Biochemist: The target is acyl carrier protein from Acidobacteriota, with this sequence: METCVADDLTQDVIAVIAREQRLPADSISPDATFEELKIDSLDGVNIVFALEEKYNLTIPDEVAREMKSVRQVVDALRKQLSTPSPSPSPASA

The starting minibinder is: PPSYYSMKGLSRRAKRILERYADDMIRSLLRYRRDPRASRRVFRRFTRLVADEVEDPELLLEIKEWMWNVFLRIAAA

Predicted complex (target, then binder):
């Protein structure tokens, strides 16, 4: 049994999807596709809009339209909530 | 009425459904166009209303695509 910090964001996304789509949260796998859940691309946009409000961030409309799974939404939020760049500031150089 | 909500190219079924919602949605988007969170809530609300009425996924997407394009023209401009 392994749990980690990443599960919190995934669970938040699942909860939002469950509320927006009126699905049981237990029925939503972290790996579920929107097609399996009968969620179209604009439903995906609406899920993203709810998450933008929750985390006070903005995801480009085109990126929101391309999301097709729970994992893709989680990955996009994780990217927005962190800095993915490998180049640190040269403060000590 | 402004031409930005033209229904050219939509199926007859989509037009009949949109005739019930389009004016209210556009009015709400115009009212809240300066508030990105409120205008996004308007889009969410109206797409939800149509989703409660329409069972055919292709028809539902056709309607939502129209609503999305209207949203972009009003709230993203």
């Amino acid at each position: 049994m392994e749990t980690c910090v990443a599960d919190d964001l995934t669970q938040d996304v699942i909860a939002v999807i469950a509320r927006e789509q009126r699905l049981p949260a237990d029925s939503i796998s972290p790996d579920a596709t929107f097609e399996e859940l009968k969620i179209d691309s604009l439903d995906g946009v609406n899920i993203v809009f709810a998450l933008e409000e929750k985390y006070n961030l903005t995801i480009p409309d085109e990126v929101a339209r391309e999301m097709k799974s729970v994992r893709q939404v989680v990955d996009a939020l994780r990217k927005q909530l962190s800095t993915p760049s490998p180049s640190p500031s040269p403060a000590s150089a | 009425p402004p031409s930005y909500y033209s229904m050219k190219g939509l199926s007859r079924r989509a037009k009949r459904i949109l005739e019930r919602y389009a004016d209210d949605m556009i009015r709400s988007l115009l009212r809240y166009r300066r508030d990105p969170r409120a205008s996004r809530r308007v889009f969410r609300r109206f797409t939800r209303l149509v989703a409660d009425e329409v069972e055919d996924p292709e028809l539902l997407l056709e309607i939502k695509e129209w609503m999305w394009n209207v949203f972009l023209r009003i709230a993203a401009a």

Structural biologist: Every structure and binding outcome here is computed, not measured.

Biochemist: How does the R40->Y design, altered in the binder's second helix, compare with the start?

Structural biologist: It is predicted to bind far more weakly. R40 lies against target F49 and forms a salt bridge with E52. Tyrosine cannot supply that charge, though without a reliable pose its contacts are unknown.

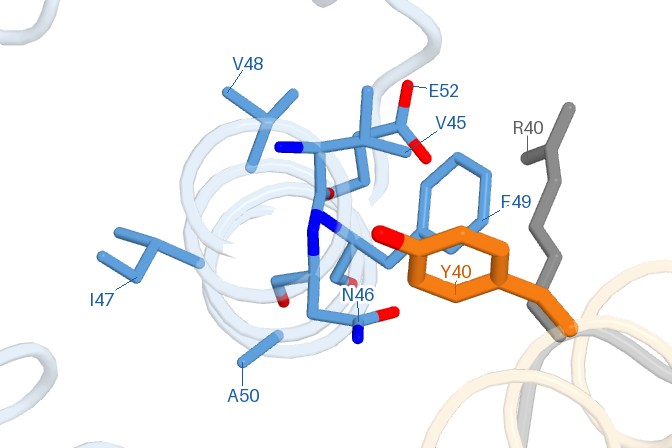
R40->Y overlaid on the earlier pose near target F49 and E52, with the old side chain gray, the new orange and target residues blue. Here and below, any dashes link polar atoms that lie close in one sampled model; only those that persist from model to model count as bonds in the text.

Biochemist: Does F71->Y, in the third helix, damage the interface?

Structural biologist: No, predicted binding improves. The ring still touches target F49 and now meets D61, with a hydrogen bond that the added hydroxyl makes possible. Binder D52 also gains a salt bridge to target R22. This design becomes the baseline.

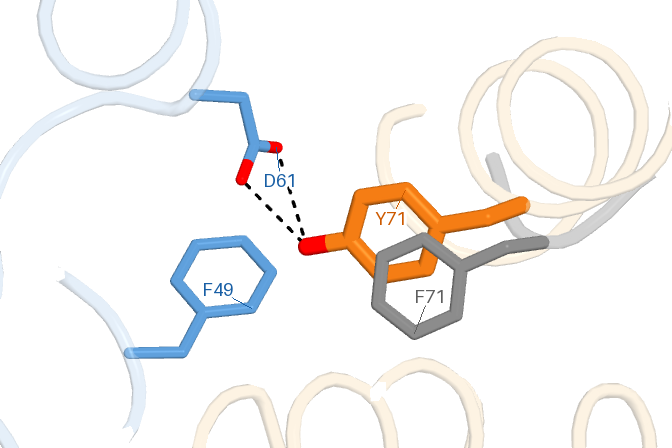
F71->Y with target F49 and D61.

Biochemist: Does E65->W, in the same helix, reduce affinity?

Structural biologist: Yes, predicted affinity falls. Glutamate rests on target L42 and pairs with R65. Tryptophan touches both but loses the salt bridge, suggesting that bulk cannot replace the charge.

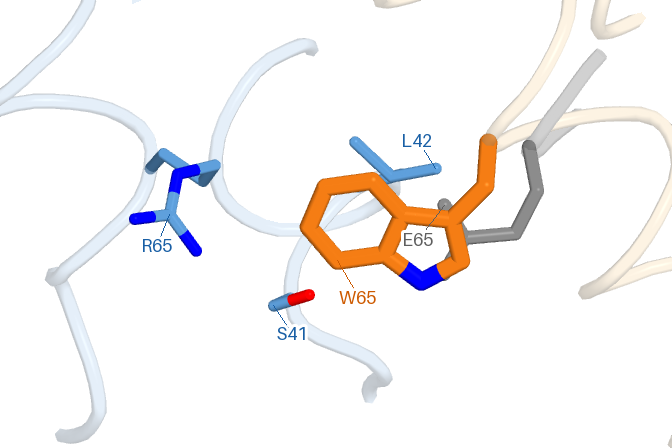
E65->W with target L42 and R65.

Biochemist: Do F43->L in the second helix and L61->V in the third leave affinity intact?

Structural biologist: No, computed affinity drops sharply. F43 covers target N46 and F49, whereas leucine retains only F49. Binder L61 leans on target D40, which valine hardly reaches. Both smaller side chains give up packing, so either could be responsible.

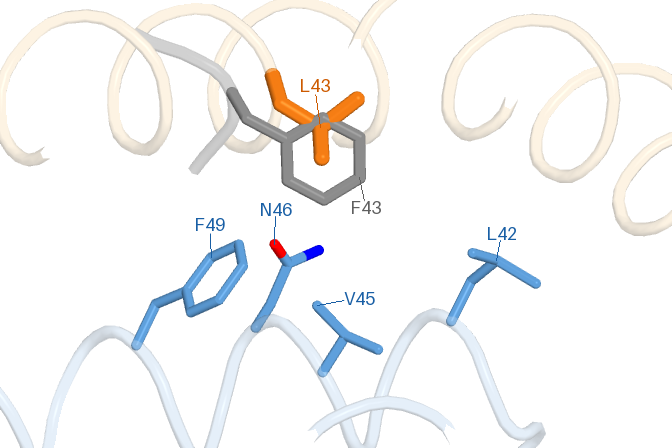
F43->L with target N46 and F49.

Biochemist: How does Y4->G, in the binder's N-terminal loop, compare with the baseline?

Structural biologist: It is predicted to bind more tightly and becomes the baseline. Neither residue makes lasting contact with the target, so the contacts leave this gain unexplained.

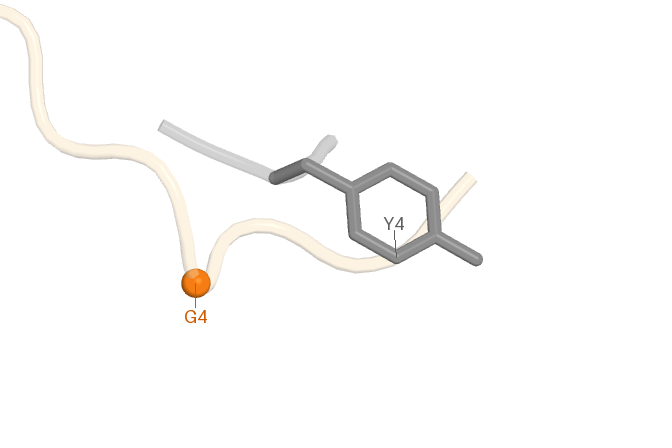
Y4->G, with no target residue near enough to draw.

Biochemist: Does N69->D, in the third helix, harm the interface?

Structural biologist: No, predicted binding holds about level. Neither side chain engages the target, which may be why the added charge matters little. The baseline keeps N69.

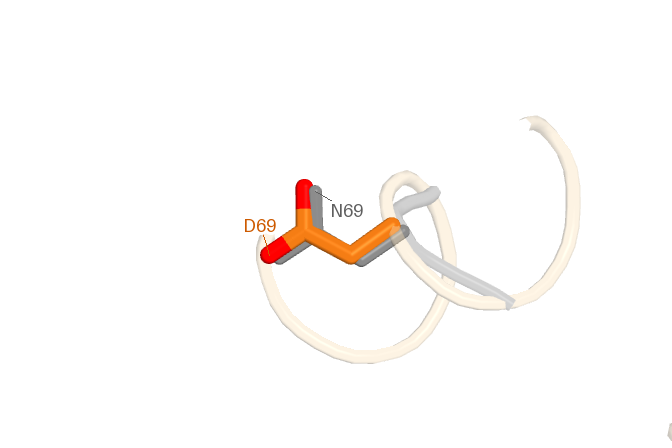
N69->D, with no target residue close enough to show.

Biochemist: Does F43->N lower affinity?

Structural biologist: Yes, by a large margin in the prediction. Asparagine hydrogen-bonds to target N46, but the ring's packing on N46 and F49 disappears, as does binder T47's hydrogen bond to N46. A small polar group seems a poor substitute for a broad aromatic face.

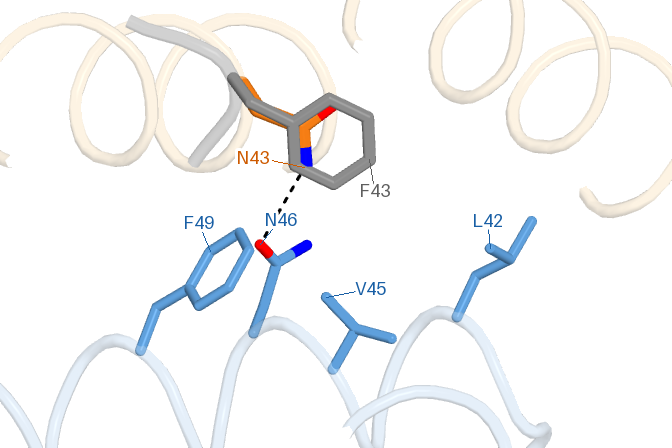
F43->N with target N46 and F49.

Biochemist: Does E65->Q preserve affinity?

Structural biologist: No, modelled affinity drops. Glutamine has a similar shape but no charge. It loses the salt bridge and only grazes target L42 and R65, while binder K64 also slips off L42. As with tryptophan, the missing negative charge is the likely cause.

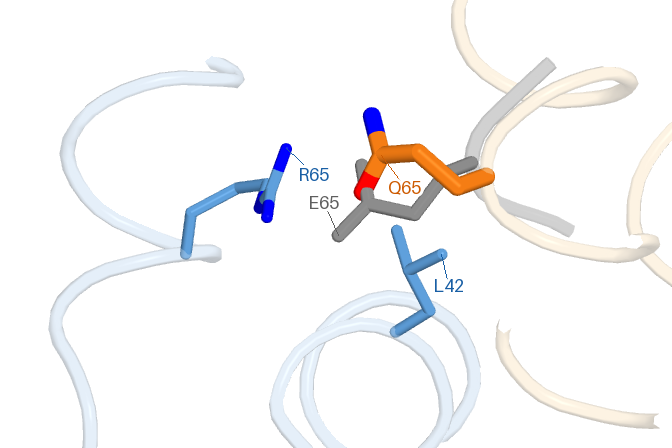
E65->Q with target L42 and R65.

Biochemist: How does a design with R40->G and D52->H, both in the second helix, compare?

Structural biologist: It is expected to bind far more weakly. In this baseline, R40 packs on target F49, forms salt bridges with E52 and D61, and hydrogen-bonds to the I59 backbone. Glycine keeps only a faint touch on F49, and histidine gives up binder D52's salt bridge to target R22. Binder R41 gains packing on target E53, but binder W68 leaves F49. The two swaps' effects cannot be separated.

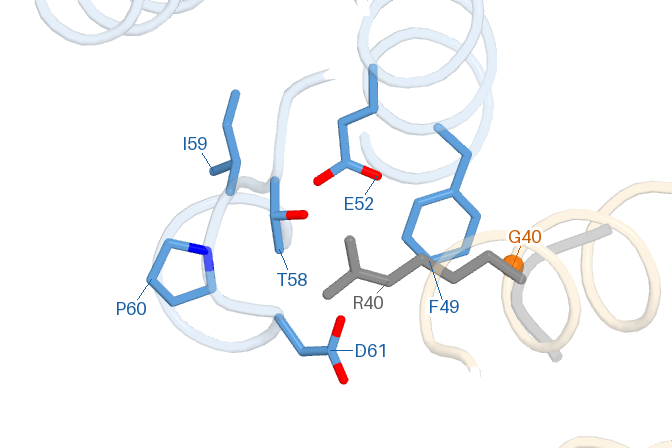
R40->G with target F49, E52, I59 and D61.

Biochemist: Do L29->A in the first helix and E55->A in a loop damage the interface?

Structural biologist: No, predicted binding stays about the same. Neither position contacts the target steadily, before or after. The baseline is unchanged.

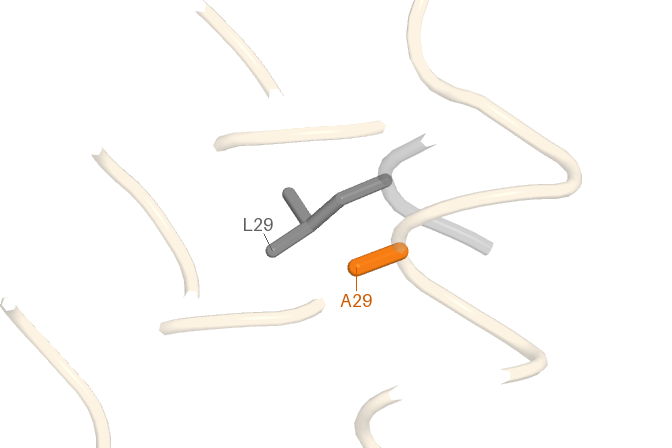
L29->A, with no target residue near enough to draw.

Biochemist: Does combining E65->W with W68->F, a turn along the third helix, reduce affinity?

Structural biologist: Yes, predicted affinity falls steeply. Binder W68 spans target L42, V45, F49, D61 and R65, and phenylalanine misses F49 and D61. Binder W65 touches only L42, with no salt bridge to R65. The losses plausibly add up.

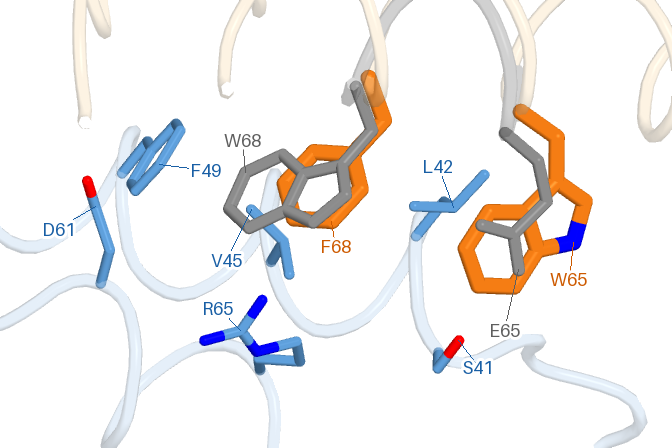
W68->F and E65->W with target L42, V45, F49, D61 and R65.

Biochemist: Does W68->F alone leave affinity intact?

Structural biologist: No, computed affinity drops, though less than with the pair. Phenylalanine holds target L42, V45 and R65 but again misses F49 and D61. Tryptophan's larger double ring appears necessary to span this patch.

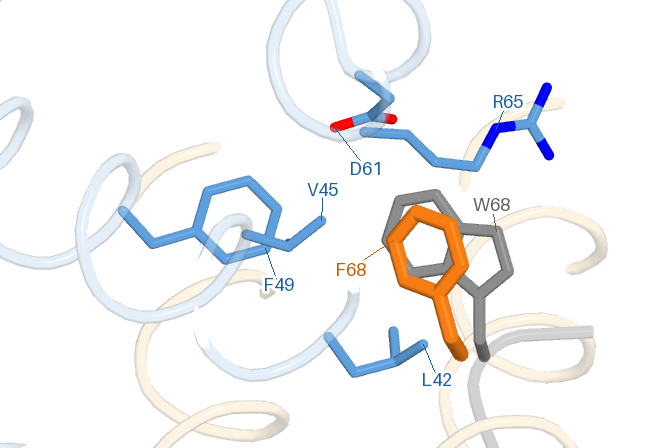
W68->F with target L42, V45, F49, D61 and R65.

Biochemist: How does R40->N compare with the baseline?

Structural biologist: It is predicted to bind more weakly. Asparagine still meets target F49 but loses E52, D61 and the I59 backbone, presumably lacking the reach and charge. Binder R37 gains a hydrogen bond to the target's E52 backbone, while binder L61, K64 and E65 lose, respectively, packing on target D40, packing on L42 and the salt bridge to R65.

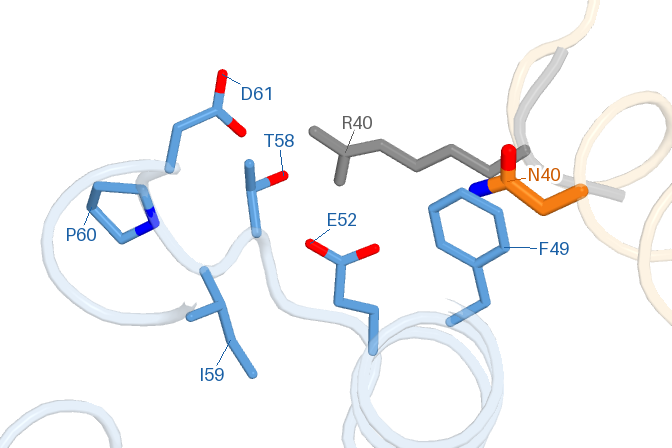
R40->N with target F49, E52, I59 and D61.

Biochemist: Do R40->L and R48->F, both in the second helix, hurt the interface?

Structural biologist: Yes, predicted binding suffers greatly. In the baseline, R40 pairs with target E52 and D61, and R48 with target E20. Hydrophobic replacements cannot form those salt bridges, but no trustworthy pose emerges, and neither swap can be singled out.

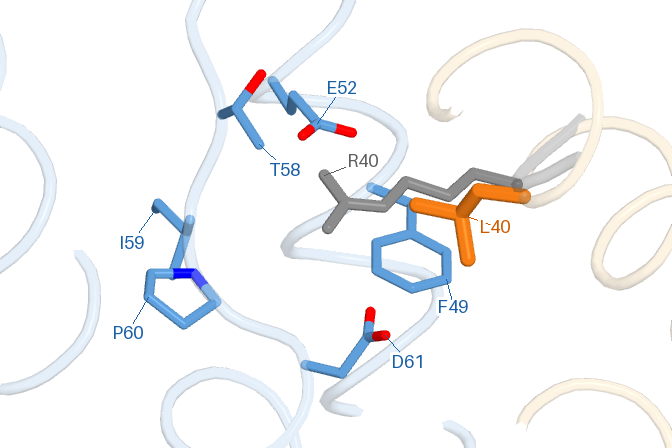
R40->L overlaid on the earlier pose near target F49, E52, I59 and D61.

Biochemist: Do S3->L in the N-terminal loop and A75->K in the third helix reduce affinity?

Structural biologist: No, they raise predicted affinity, and both enter the baseline. Position 3 has no steady target contact either way. Lysine reaches target D61, which alanine does not, packing against it and forming a salt bridge, while binder Y71 loses its packing on target F49. The new charge pair is a plausible reason, but neither swap is tested alone.

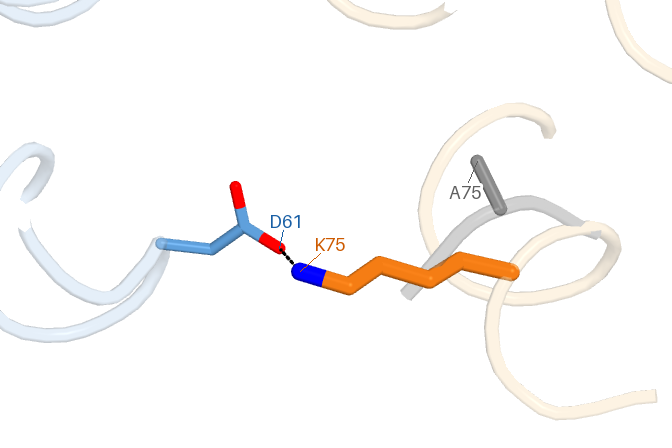
A75->K with target D61.

Biochemist: Do R48->H and W68->Y leave affinity intact?

Structural biologist: No, modelled affinity drops. Histidine trades R48's salt bridge to target E20 for a hydrogen bond, though it also removes a positive charge close to target R22. Tyrosine keeps target L42 and R65 but loses V45, F49 and D61. That echoes the phenylalanine result, although either swap may contribute.

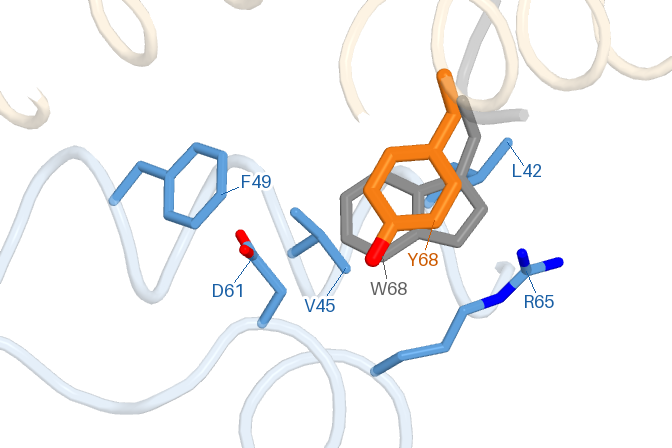
W68->Y with target L42, V45, F49, D61 and R65.

Biochemist: How does F43->V compare with the baseline?

Structural biologist: It is predicted to bind far more weakly. Here F43 packs on target N46, which valine scarcely reaches, and binder W68 loses contact with target R65. Along with the leucine and asparagine designs, this suggests that the large ring helps seat the surrounding interface.

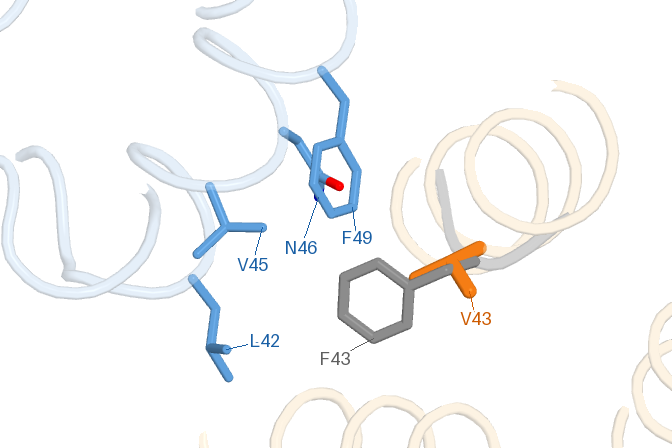
F43->V with target V45, N46 and F49.

Biochemist: Do R41->Y in the second helix and L72->V in the third damage the interface?

Structural biologist: Yes, binding is expected to suffer. Tyrosine gives up R41's salt bridge to target E53 and only brushes it, and binder R37 stops packing there too. Valine loses L72's contact with target D61. Lost charge, lost reach or both could explain it.

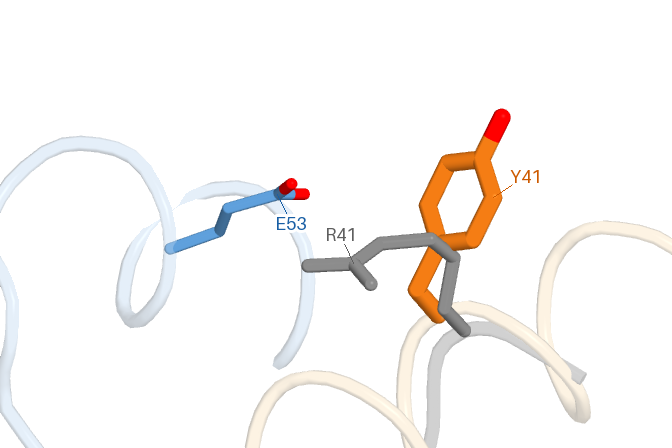
R41->Y with target E53.

Biochemist: Does L49->R, in the second helix, reduce affinity?

Structural biologist: No, predicted affinity stays about level, and the baseline keeps L49. Neither residue engages the target, so extra positive charge seems to offer little without an acidic partner.

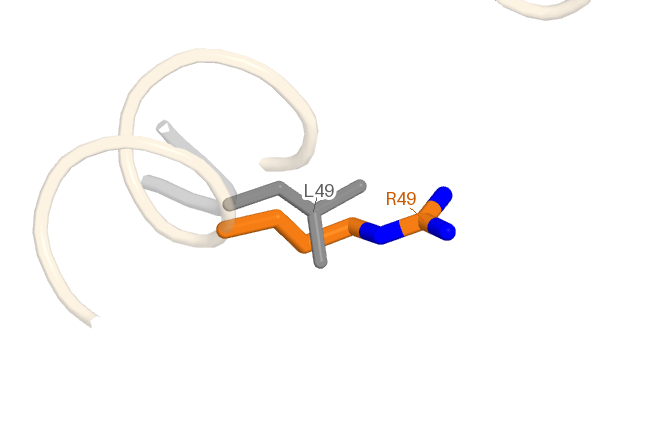
L49->R, with no target residue close enough to show.

Biochemist: Which design is best overall?

Structural biologist: The one carrying S3->L, Y4->G, F71->Y and A75->K. It has a confident modelled interface and is predicted to bind far better than the start. Its sequence is: PPLGYSMKGLSRRAKRILERYADDMIRSLLRYRRDPRASRRVFRRFTRLVADEVEDPELLLEIKEWMWNVYLRIKAA

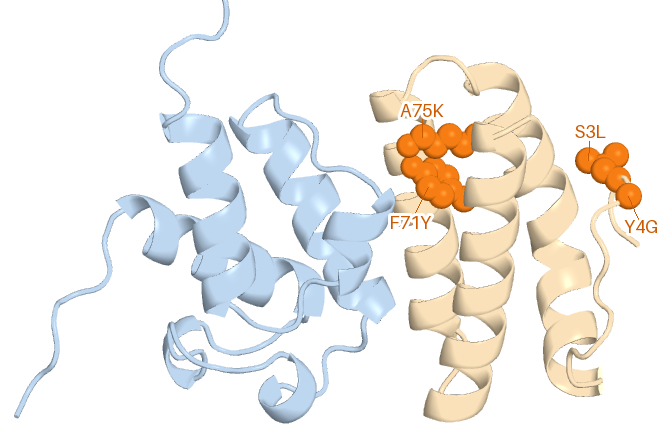
The whole final complex, with the target pale blue, the binder pale orange and side chains that differ from the start as orange spheres.

Biochemist: What does this target want from a binder?

Structural biologist: The predictions favor large aromatic rings surrounded by matched charges, presented by the second and third helices. Binder F43 covers target N46, with binder T47 hydrogen-bonding alongside, and binder W68 spans target L42, V45, F49, D61 and R65.

Long, positive side chains suit the target's acids. Binder R40 has the strongest support, reaching target E52, D61 and the I59 backbone while lying against F49. Binder R41, R44 and R48 serve target E53 and E20, and binder K64 serves D40 and D43, though none of these is tested alone. Target D61 also accepts a hydrogen bond from binder Y71, packing from L72 and a salt bridge from K75. The target's arginines pair with acids: binder E65 with R65, and binder D52 with R22.

The predictions argue against shrinking the rings at binder positions 43 and 68, or removing the charges at 40 and 65. Swaps away from the interface mostly change little, with the unexplained gain from Y4->G as a clear exception.